Engineer: The target is a helix-turn-helix transcriptional regulator from an unclassified Caudoviricetes phage, and the site is a largely helical surface. The binder is an antibody Fv, numbered sequentially along each chain.

Target: MPKVTLTESDRMRERLATVIRVEMARQGTTTAKVAEKMDISRGALHYKVQDPGKLTVRELGQVVRMLHIPKEDLMEAIYGR

Starting design: VH: EVKLEESGGGLVQPGGSMKLSCVASRFGDILALMNWVRQSPEKGLEWVAQIWNEQLDYATHYAESVKGRFTISRDDSKSSVYLQMNNLRAEDTGIYYCTGGKDWNWGQGTLVTVSA VL: DIVMTQAAPSVPVTPGESVSISCRSSKSFAELSFLSGPYWFLQRPGQSPQLLIYRTSNRASGVPDRFSGSGSGTAFTLRISRVEAEDVGVYYCMQETITSLTFGAGTKLELK

Co-folded model of the target and the binder:
């Protein structure tokens, strides 16, 4: 299988997706429950969690607040450290 | 509010097999990231295995001491997590807890004794 | 691979005193990314462990405010002010990563 070299933007989005998915998993919440609170379909949120570059700034803010993502985790996802 | 109940422990000979179960007693919530943790007087609390939920594609990970011998699995429709233990050794003896999720609830534990 | 070290295997206390229990990680939590700080559990005699502190300093629901967590980097502390008899038990720190959990060996709190 070919390996794809990831850009920094790709790595940032992967880290952010991981932070979101880990926190959803820790809380035992579902994509359906989160999508309902955001007033979007479950399928739309699934795609946005897989690629957070598809989240609007407003949607990212909703996710971060709803899941209580720690500031340190969010900052590390964005900056990479 | 969520209550976890482990079962399936007992006495087994070295080299034997055993399957543990953990059931969440509340409906409505999907089990989160779940772990098996065991406890013995000699080692205290020792993580054994974890299983993530749908959010991380049900990924599993194992302590090195059990890798290749133990298999964690889940059935979300039954709010259950399982631990299949094969080729058991004396050092696997202990109380096995399931734990995890947002609140890190722990069950009462189920005793596994591996003795000739 | 992470090692969580609780150097004191036991700590004797007099009721009403304050006590601190230490935990050190072999790796900085910043290096572990996405998992800020350790968890602290109490196991009272004959009981299952219970969560006290998550992510370094956050008290779990129902935990009295005389329990507090602090620390950064590799060094972490659980502080118990005004120790009560019901606080007797073994205190474990634990680090979670995406692929593993690691417990310290525990520190037994004993009343004099």
């Amino acid at each position: 299988m070919p390996k794809v070299t990831l850009t920094e933007s790709d790595r940032m989005r992967e880290r952010l997706a991981t932070v979101i998915r880990v926190e959803m998993a820790r809380q035992g919440t579902t994509t359906a429950k989160v999508a309902e609170k955001m007033d979007i379909s479950r399928g739309a949120l699934h795609y946005k969690v897989q690629d957070p570059g598809k989240l609007t700034v407003r949607e990212l803010g909703q996710v971060v607040r709803m899941l209580h993502i720690p500031k340190e985790d969010l900052m590390e996802a964005i900056y990479g450290r | 509010e969520v209550k976890l109940e482990e079962s399936g422990g007992g006495l087994v000979q070295p080299g034997g097999s055993m399957k543990l179960s953990c059931v969440a007693s509340r409906f409505g919530d999907i089990l989160a990231l779940m772990n098996w943790v065991r406890q013995s007087p000699e080692k205290g609390l020792e993580w054994v295995a974890q299983i993530w939920n749908e959010q991380l594609d049900y990924a599993t990970h194992y302590a090195e001491s059990v890798k290749g011998r133990f298999t964690i699995s889940r059935d979300d429709s039954k709010s259950s997590v399982y631990l299949q233990m094969n080729n058991l050794r004396a050092e696997d003896t202990g109380i096995y807890y399931c734990t995890g999720g947002k609140d890190w609830n722990w069950g009462q534990g189920t005793l596994v004794t591996v003795s000739a | 691979d992470i090692v969580m070290t609780q150097a004191a295997p036991s700590v004797p206390v007099t009721p009403g005193e304050s006590v601190s229990i230490s935990c050190r990680s072999s790796k900085s939590f910043a290096e572990l990314s996405f998992l800020s700080g350790p968890y602290w559990f109490l196991q009272r005699p004959g009981q299952s462990p219970q969560l006290l502190i998550y992510r370094t300093s956050n008290r779990a629901s129902g935990v009295p405010d005389r329990f507090s967590g602090s620390g950064s980097g590799t060094a972490f502390t659980l502080r118990i002010s005004r120790v009560e008899a019901e606080d007797v038990g073994v205190y474990y720190c634990m680090q979670e990563t995406i692929t593993s959990l690691t417990f310290g060996a525990g520190t037994k709190l004993e009343l004099k």

Analyst: All structures and binding changes here are computed, not measured. Initially, the heavy chain gathers around target Ala25, while the light chain forms salt bridges with target Glu23 and Arg26.

Engineer: Does light-chain Gly37 to Gln make it bind more tightly or more loosely?

Analyst: More tightly, by prediction, so this becomes the working design. Glycine has no steady contact, and glutamine only grazes target Arg26. However, light-chain Leu35 now rests against target Thr18, Val19 and Asp73, suggesting a better-seated loop.

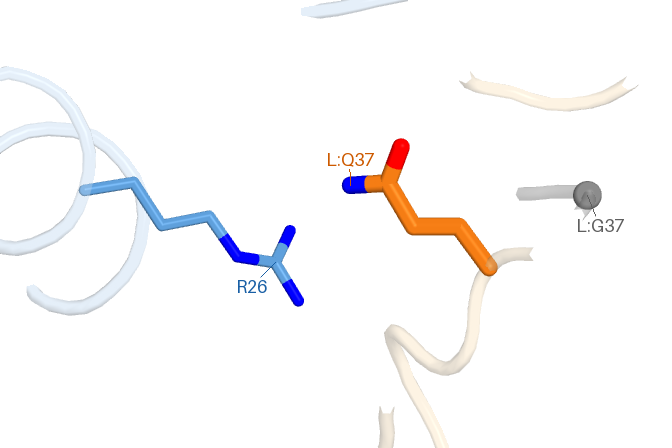
Light-chain Gly37 to Gln near target Arg26, with the old residue gray, the new orange and the target blue. In every panel, a dashed line is a polar contact in that particular model; the text goes by what most predictions agree on, which may be fewer bonds.

Engineer: How does heavy-chain Asn53 to Val affect affinity?

Analyst: Predicted affinity falls sharply. Asparagine sits against target Ala25, whereas the variant cannot be placed reliably. A branched, nonpolar side chain may suit this spot poorly.

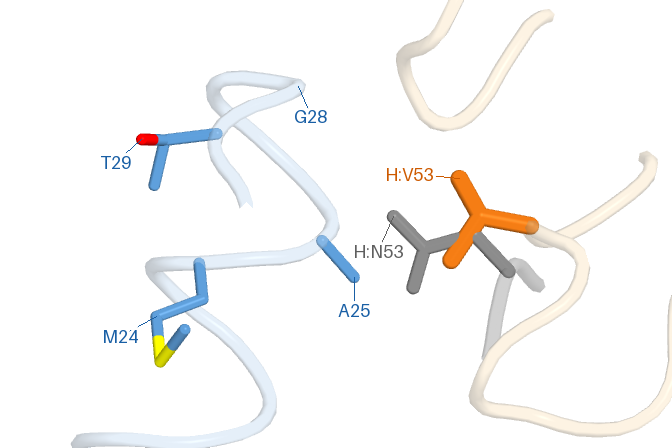
Heavy-chain Asn53 to Val, with target Met24, Ala25 and Gly28.

Engineer: Is heavy-chain Asn53 to Phe bad news?

Analyst: Yes, modelled binding suffers badly, again without a dependable pose. The ring may be too large beside target Ala25. Asparagine stays.

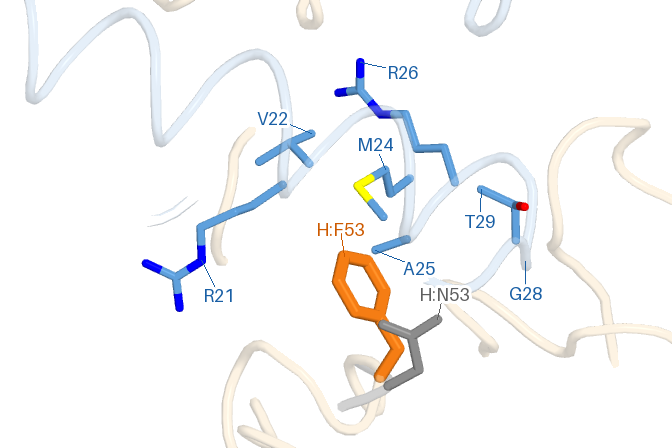
Heavy-chain Asn53 to Phe, overlaid on the earlier pose near target Ala25.

Engineer: Would heavy-chain Leu56 to Asn with light-chain Phe29 to Arg make binding stronger?

Analyst: Yes, it is predicted to, and both carry forward. Phenylalanine offers a backbone hydrogen bond to target Arg81, but arginine forms salt bridges with an acidic patch, target Glu72, Asp73 and Glu76. Asparagine gives up leucine's packing against target Arg21 and Val22. Charge pairing plausibly drives the gain, though this trial cannot separate the substitutions.

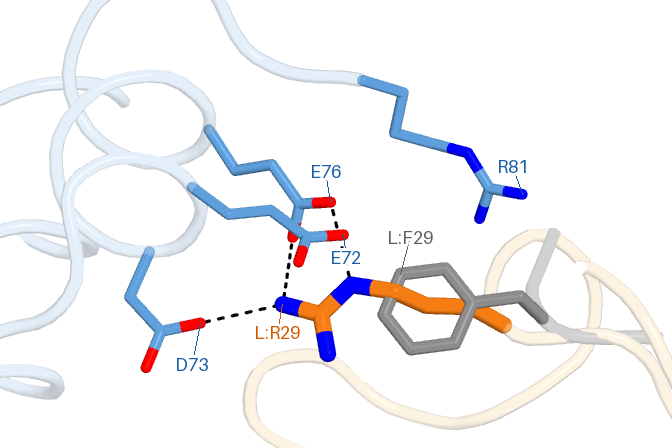
Light-chain Phe29 to Arg, with target Glu72, Asp73, Glu76 and Arg81.

Engineer: Do heavy-chain Ala32 to Thr and Asn56 to Ile, plus light-chain Leu35 to Tyr, tighten or loosen the complex?

Analyst: They loosen the modelled complex greatly, leaving its arrangement uncertain. The original heavy-chain residues only brush the target, but leucine nestles against target Thr18, Val19, Val22 and Asp73. Tyrosine may crowd that surface, although any of the three could be responsible.

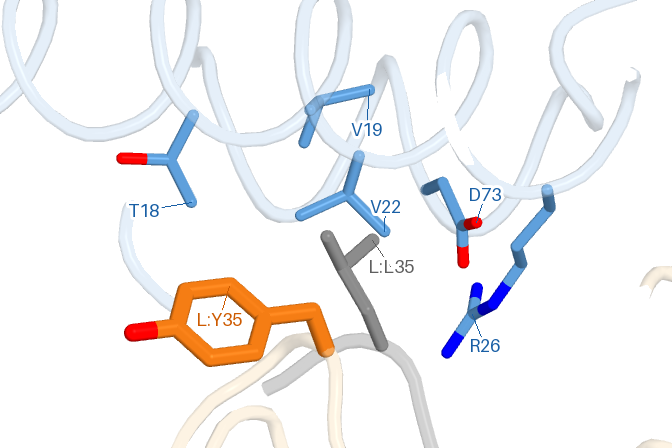
Light-chain Leu35 to Tyr, with target Thr18, Val19, Val22 and Asp73.

Engineer: Do light-chain Arg29 to Tyr and Phe34 to His strengthen binding?

Analyst: No, predicted binding weakens. Tyrosine lies against target Arg15 and Glu76 but cannot replace the salt bridges. Histidine meets only target Thr18, where phenylalanine covers target Arg15, Val19, Glu76 and Ala77. The pose shifts too.

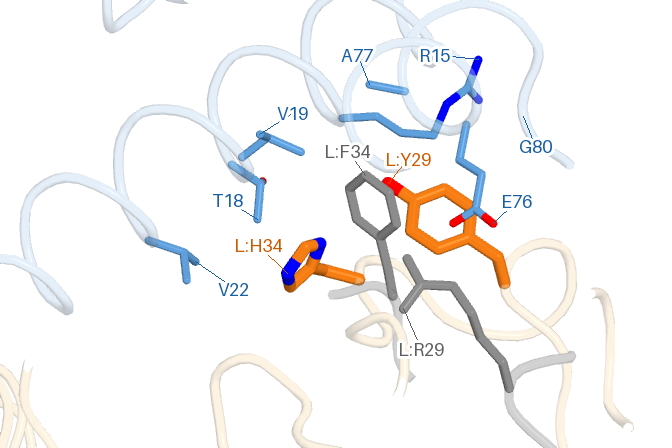
Light-chain Arg29 to Tyr and Phe34 to His, with target Arg15, Thr18 and Glu76.

Engineer: Is binding tighter or looser with heavy-chain Ile30 to Val and Ala32 to Phe?

Analyst: Far looser in the model, with no trustworthy pose. Isoleucine has no steady contact, while alanine skims target Ala25, Arg26 and Gly28, so there may be no room for a ring.

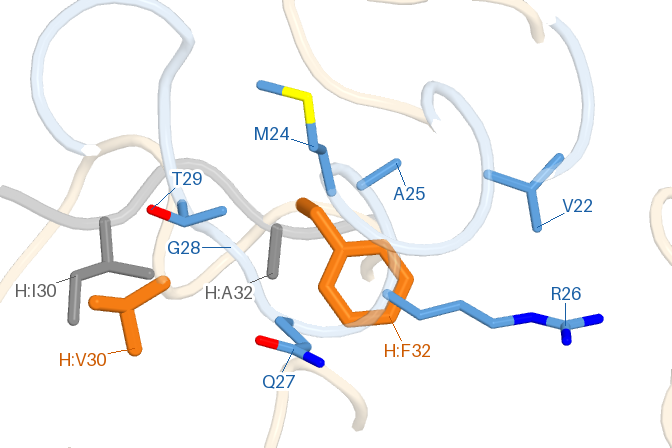
Heavy-chain Ile30 to Val and Ala32 to Phe, overlaid on the earlier pose near target Ala25 and Gly28.

Engineer: What do light-chain Arg29 to Phe, Ala30 to Lys and Glu96 to Gly do to affinity?

Analyst: Computed affinity decreases. Phenylalanine and glycine make no steady contacts, forfeiting their predecessors' salt bridges to the acidic patch and target Arg26. Lysine merely grazes target Glu76 and loses alanine's backbone hydrogen bond to target Arg81. A new bridge from light-chain Arg55 to target Asp73 apparently cannot compensate.

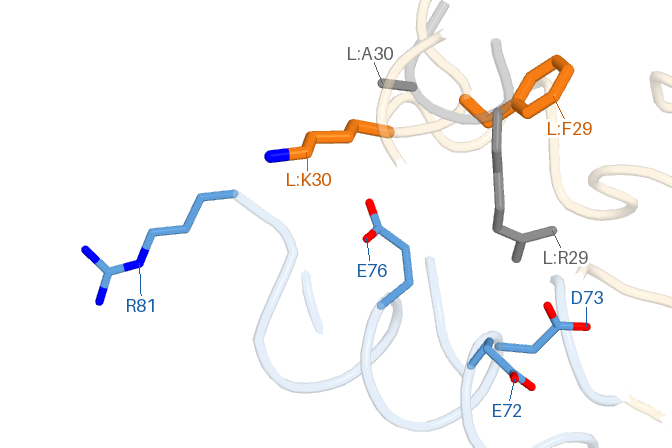
Light-chain Arg29 to Phe and Ala30 to Lys, with target Glu72, Asp73, Glu76 and Arg81.

Engineer: Do heavy-chain Gly28 to Thr, Asn53 to Asp and Gln55 to Asn hurt?

Analyst: No, predicted binding rises, and all three join the working design. Where glutamine only brushes the target, the shorter asparagine hydrogen-bonds to target Thr31. Aspartate, shaped like the asparagine it replaces, stays against target Ala25. Threonine, like glycine, has no steady contact. The new hydrogen bond is a plausible contributor, but is not isolated.

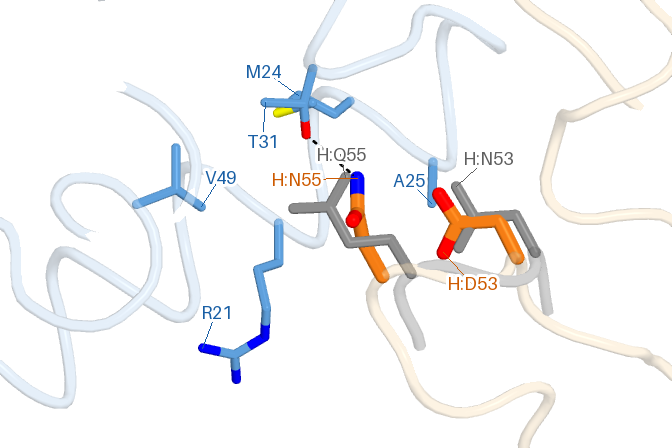
Heavy-chain Gln55 to Asn and Asn53 to Asp, with target Ala25 and Thr31.

Engineer: Would heavy-chain Ala32 to Gly and Trp52 to Tyr give stronger binding?

Analyst: Yes, stronger binding is expected, and both are kept. Tyrosine preserves tryptophan's packing against target Val22 and Ala25, glycine still skims the surface, and heavy-chain Leu33 gains contact with target Arg26. Trimming bulk may let these loops settle closer.

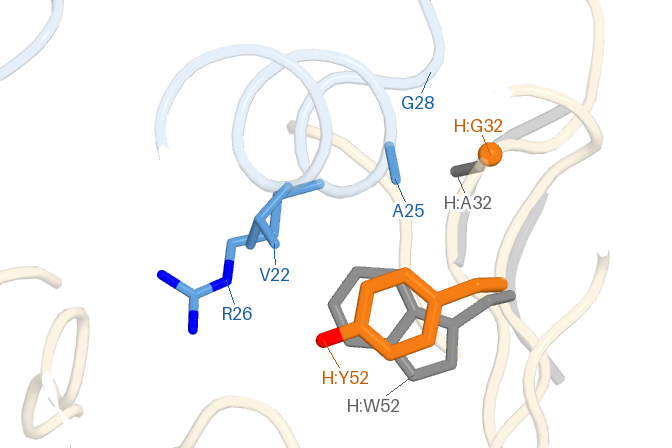
Heavy-chain Trp52 to Tyr and Ala32 to Gly, with target Val22, Ala25 and Arg26.

Engineer: Do heavy-chain Leu31 to Ile and light-chain Arg29 to Leu tighten the complex?

Analyst: They loosen the modelled complex substantially. Isoleucine adds only a glancing contact with target Gly28. The new leucine keeps the backbone hydrogen bond to target Arg81 but cannot pair with the acidic patch, which probably explains the drop.

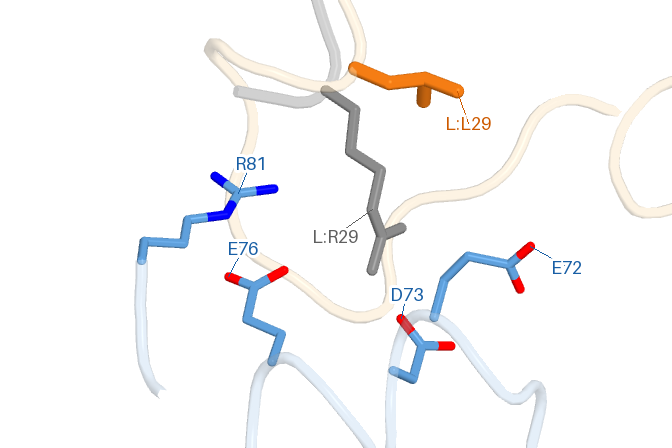
Light-chain Arg29 to Leu, with target Glu72, Asp73, Glu76 and Arg81.

Engineer: Do heavy-chain Tyr52 to Leu and light-chain Leu35 to Lys strengthen binding?

Analyst: No, predicted binding gets much weaker. The heavy-chain leucine keeps target Val22 but loses Ala25. Lysine abandons a largely nonpolar patch, perhaps because burying charge is costly, and just reaches target Glu72. The binder shifts, and the hydrogen bond to target Thr31 disappears.

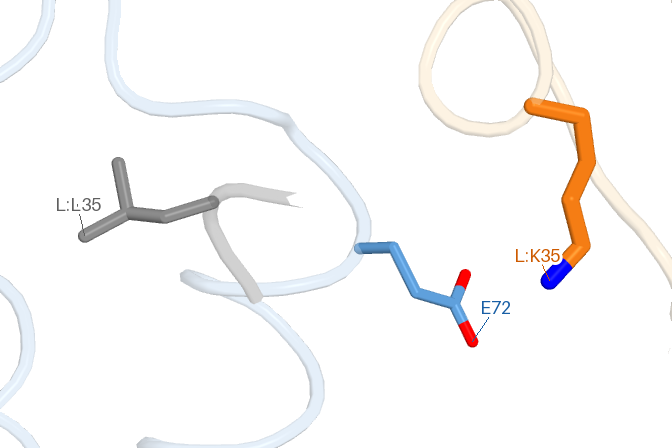
Light-chain Leu35 to Lys near target Glu72, with the old binder overlaid on the new pose.

Engineer: With light-chain Leu32 to Met and Glu96 to Val, does it bind more tightly or more loosely?

Analyst: Much more loosely, by prediction. Valine still touches target Arg26 but forms no salt bridge, and methionine loses leucine's backbone hydrogen bond to target Arg81. Light-chain Arg29 also loses its bridge to target Glu72.

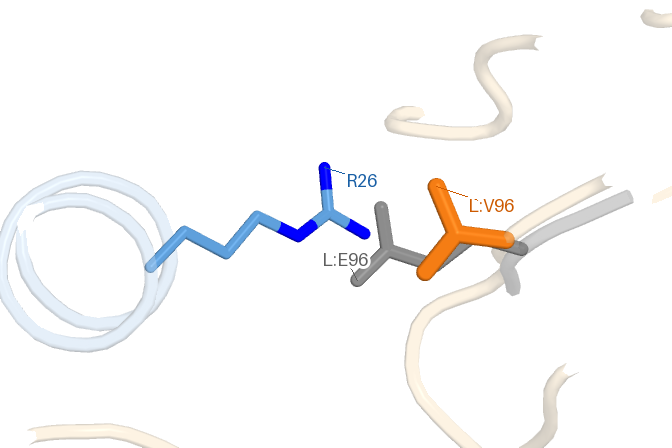
Light-chain Glu96 to Val, with target Arg26.

Engineer: What is the effect of heavy-chain Asp29 to Trp?

Analyst: Computed affinity shows no discernible change, so aspartate stays. Tryptophan gives up a salt bridge with target Lys33 and finds no steady replacement, suggesting that this bridge contributes little.

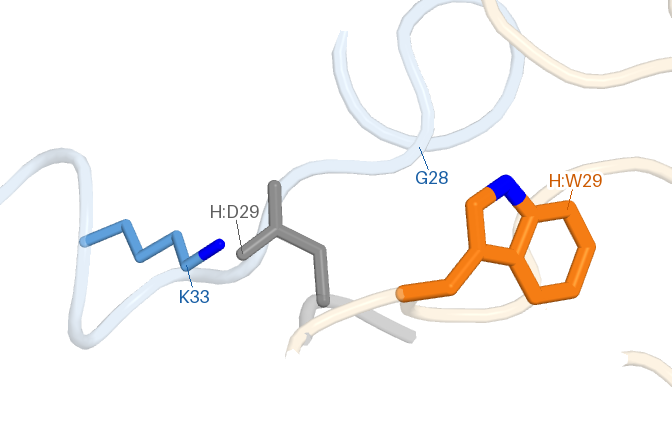
Heavy-chain Asp29 to Trp, with target Gly28 and Lys33.

Engineer: Are heavy-chain Lys102 to Leu and light-chain Glu96 to Asp bad news?

Analyst: Yes, modelled binding suffers greatly. Leucine remains against target Gln27 but loses the backbone-to-backbone hydrogen bond with target Arg26. Aspartate retains the salt bridge to that arginine without glutamate's packing, so reach may matter alongside charge. Light-chain Arg29 also lets go of target Glu72.

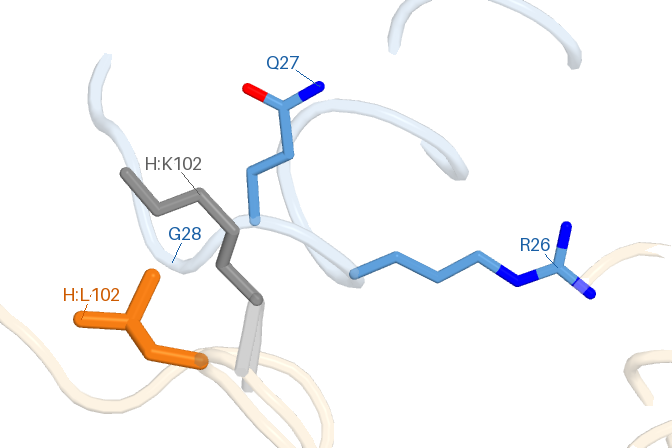
Heavy-chain Lys102 to Leu, with target Arg26, Gln27 and Gly28.

Engineer: Would heavy-chain Gly32 to Arg and Asn56 to Val, plus light-chain Glu96 to Arg, make binding stronger?

Analyst: No, it is predicted to weaken severely, with no reliable pose. Valine's side chain cannot reproduce the hydrogen bonds that asparagine now makes with target Arg21. The heavy-chain arginine may crowd target Ala25, and the light-chain one may repel target Arg26.

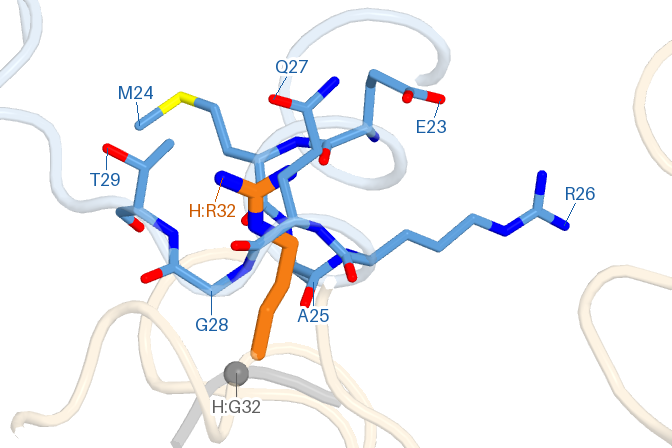
Heavy-chain Gly32 to Arg, overlaid on the earlier pose near target Ala25, Arg26 and Gly28.

Engineer: Which design is best overall?

Analyst: The one with heavy-chain Thr28, Gly32, Tyr52, Asp53, Asn55 and Asn56, and light-chain Arg29 and Gln37. It is predicted to bind far better than the start, with a confidently modelled interface.

Final design: VH: EVKLEESGGGLVQPGGSMKLSCVASRFTDILGLMNWVRQSPEKGLEWVAQIYDENNDYATHYAESVKGRFTISRDDSKSSVYLQMNNLRAEDTGIYYCTGGKDWNWGQGTLVTVSA VL: DIVMTQAAPSVPVTPGESVSISCRSSKSRAELSFLSQPYWFLQRPGQSPQLLIYRTSNRASGVPDRFSGSGSGTAFTLRISRVEAEDVGVYYCMQETITSLTFGAGTKLELK

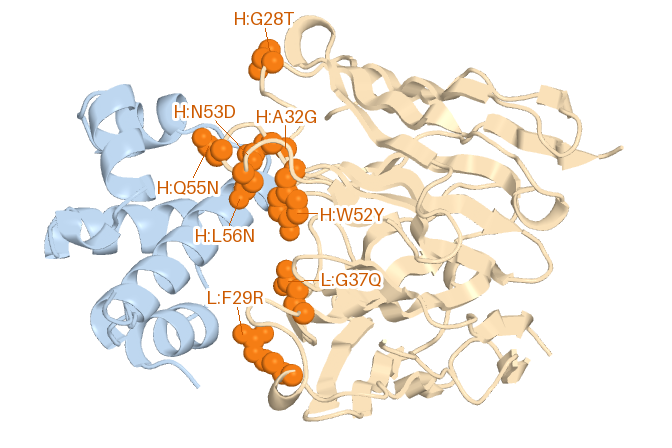
The final complex, with the target pale blue, the binder pale orange and changed side chains as orange spheres.

Engineer: What does this target want from a binder?

Analyst: On the light chain, the predictions favor positive Arg29 at the acidic patch, hydrophobic Phe34 and Leu35 around target Val19, Gln37 nearby, and Glu96 reaching target Arg26.

On the heavy chain, they favor a close fit around target Ala25, with tiny Gly32, aromatic Tyr52 and a small polar residue at 53. Asn55 and Asn56 supply hydrogen bonds, as do the backbones of Leu33 and Lys102.

Most substitutions come in groups, so individual roles remain inferences. Still, the predictions argue against crowding target Ala25, placing charge on the nonpolar patch, or removing the charged partners of target Arg26 and the acidic patch.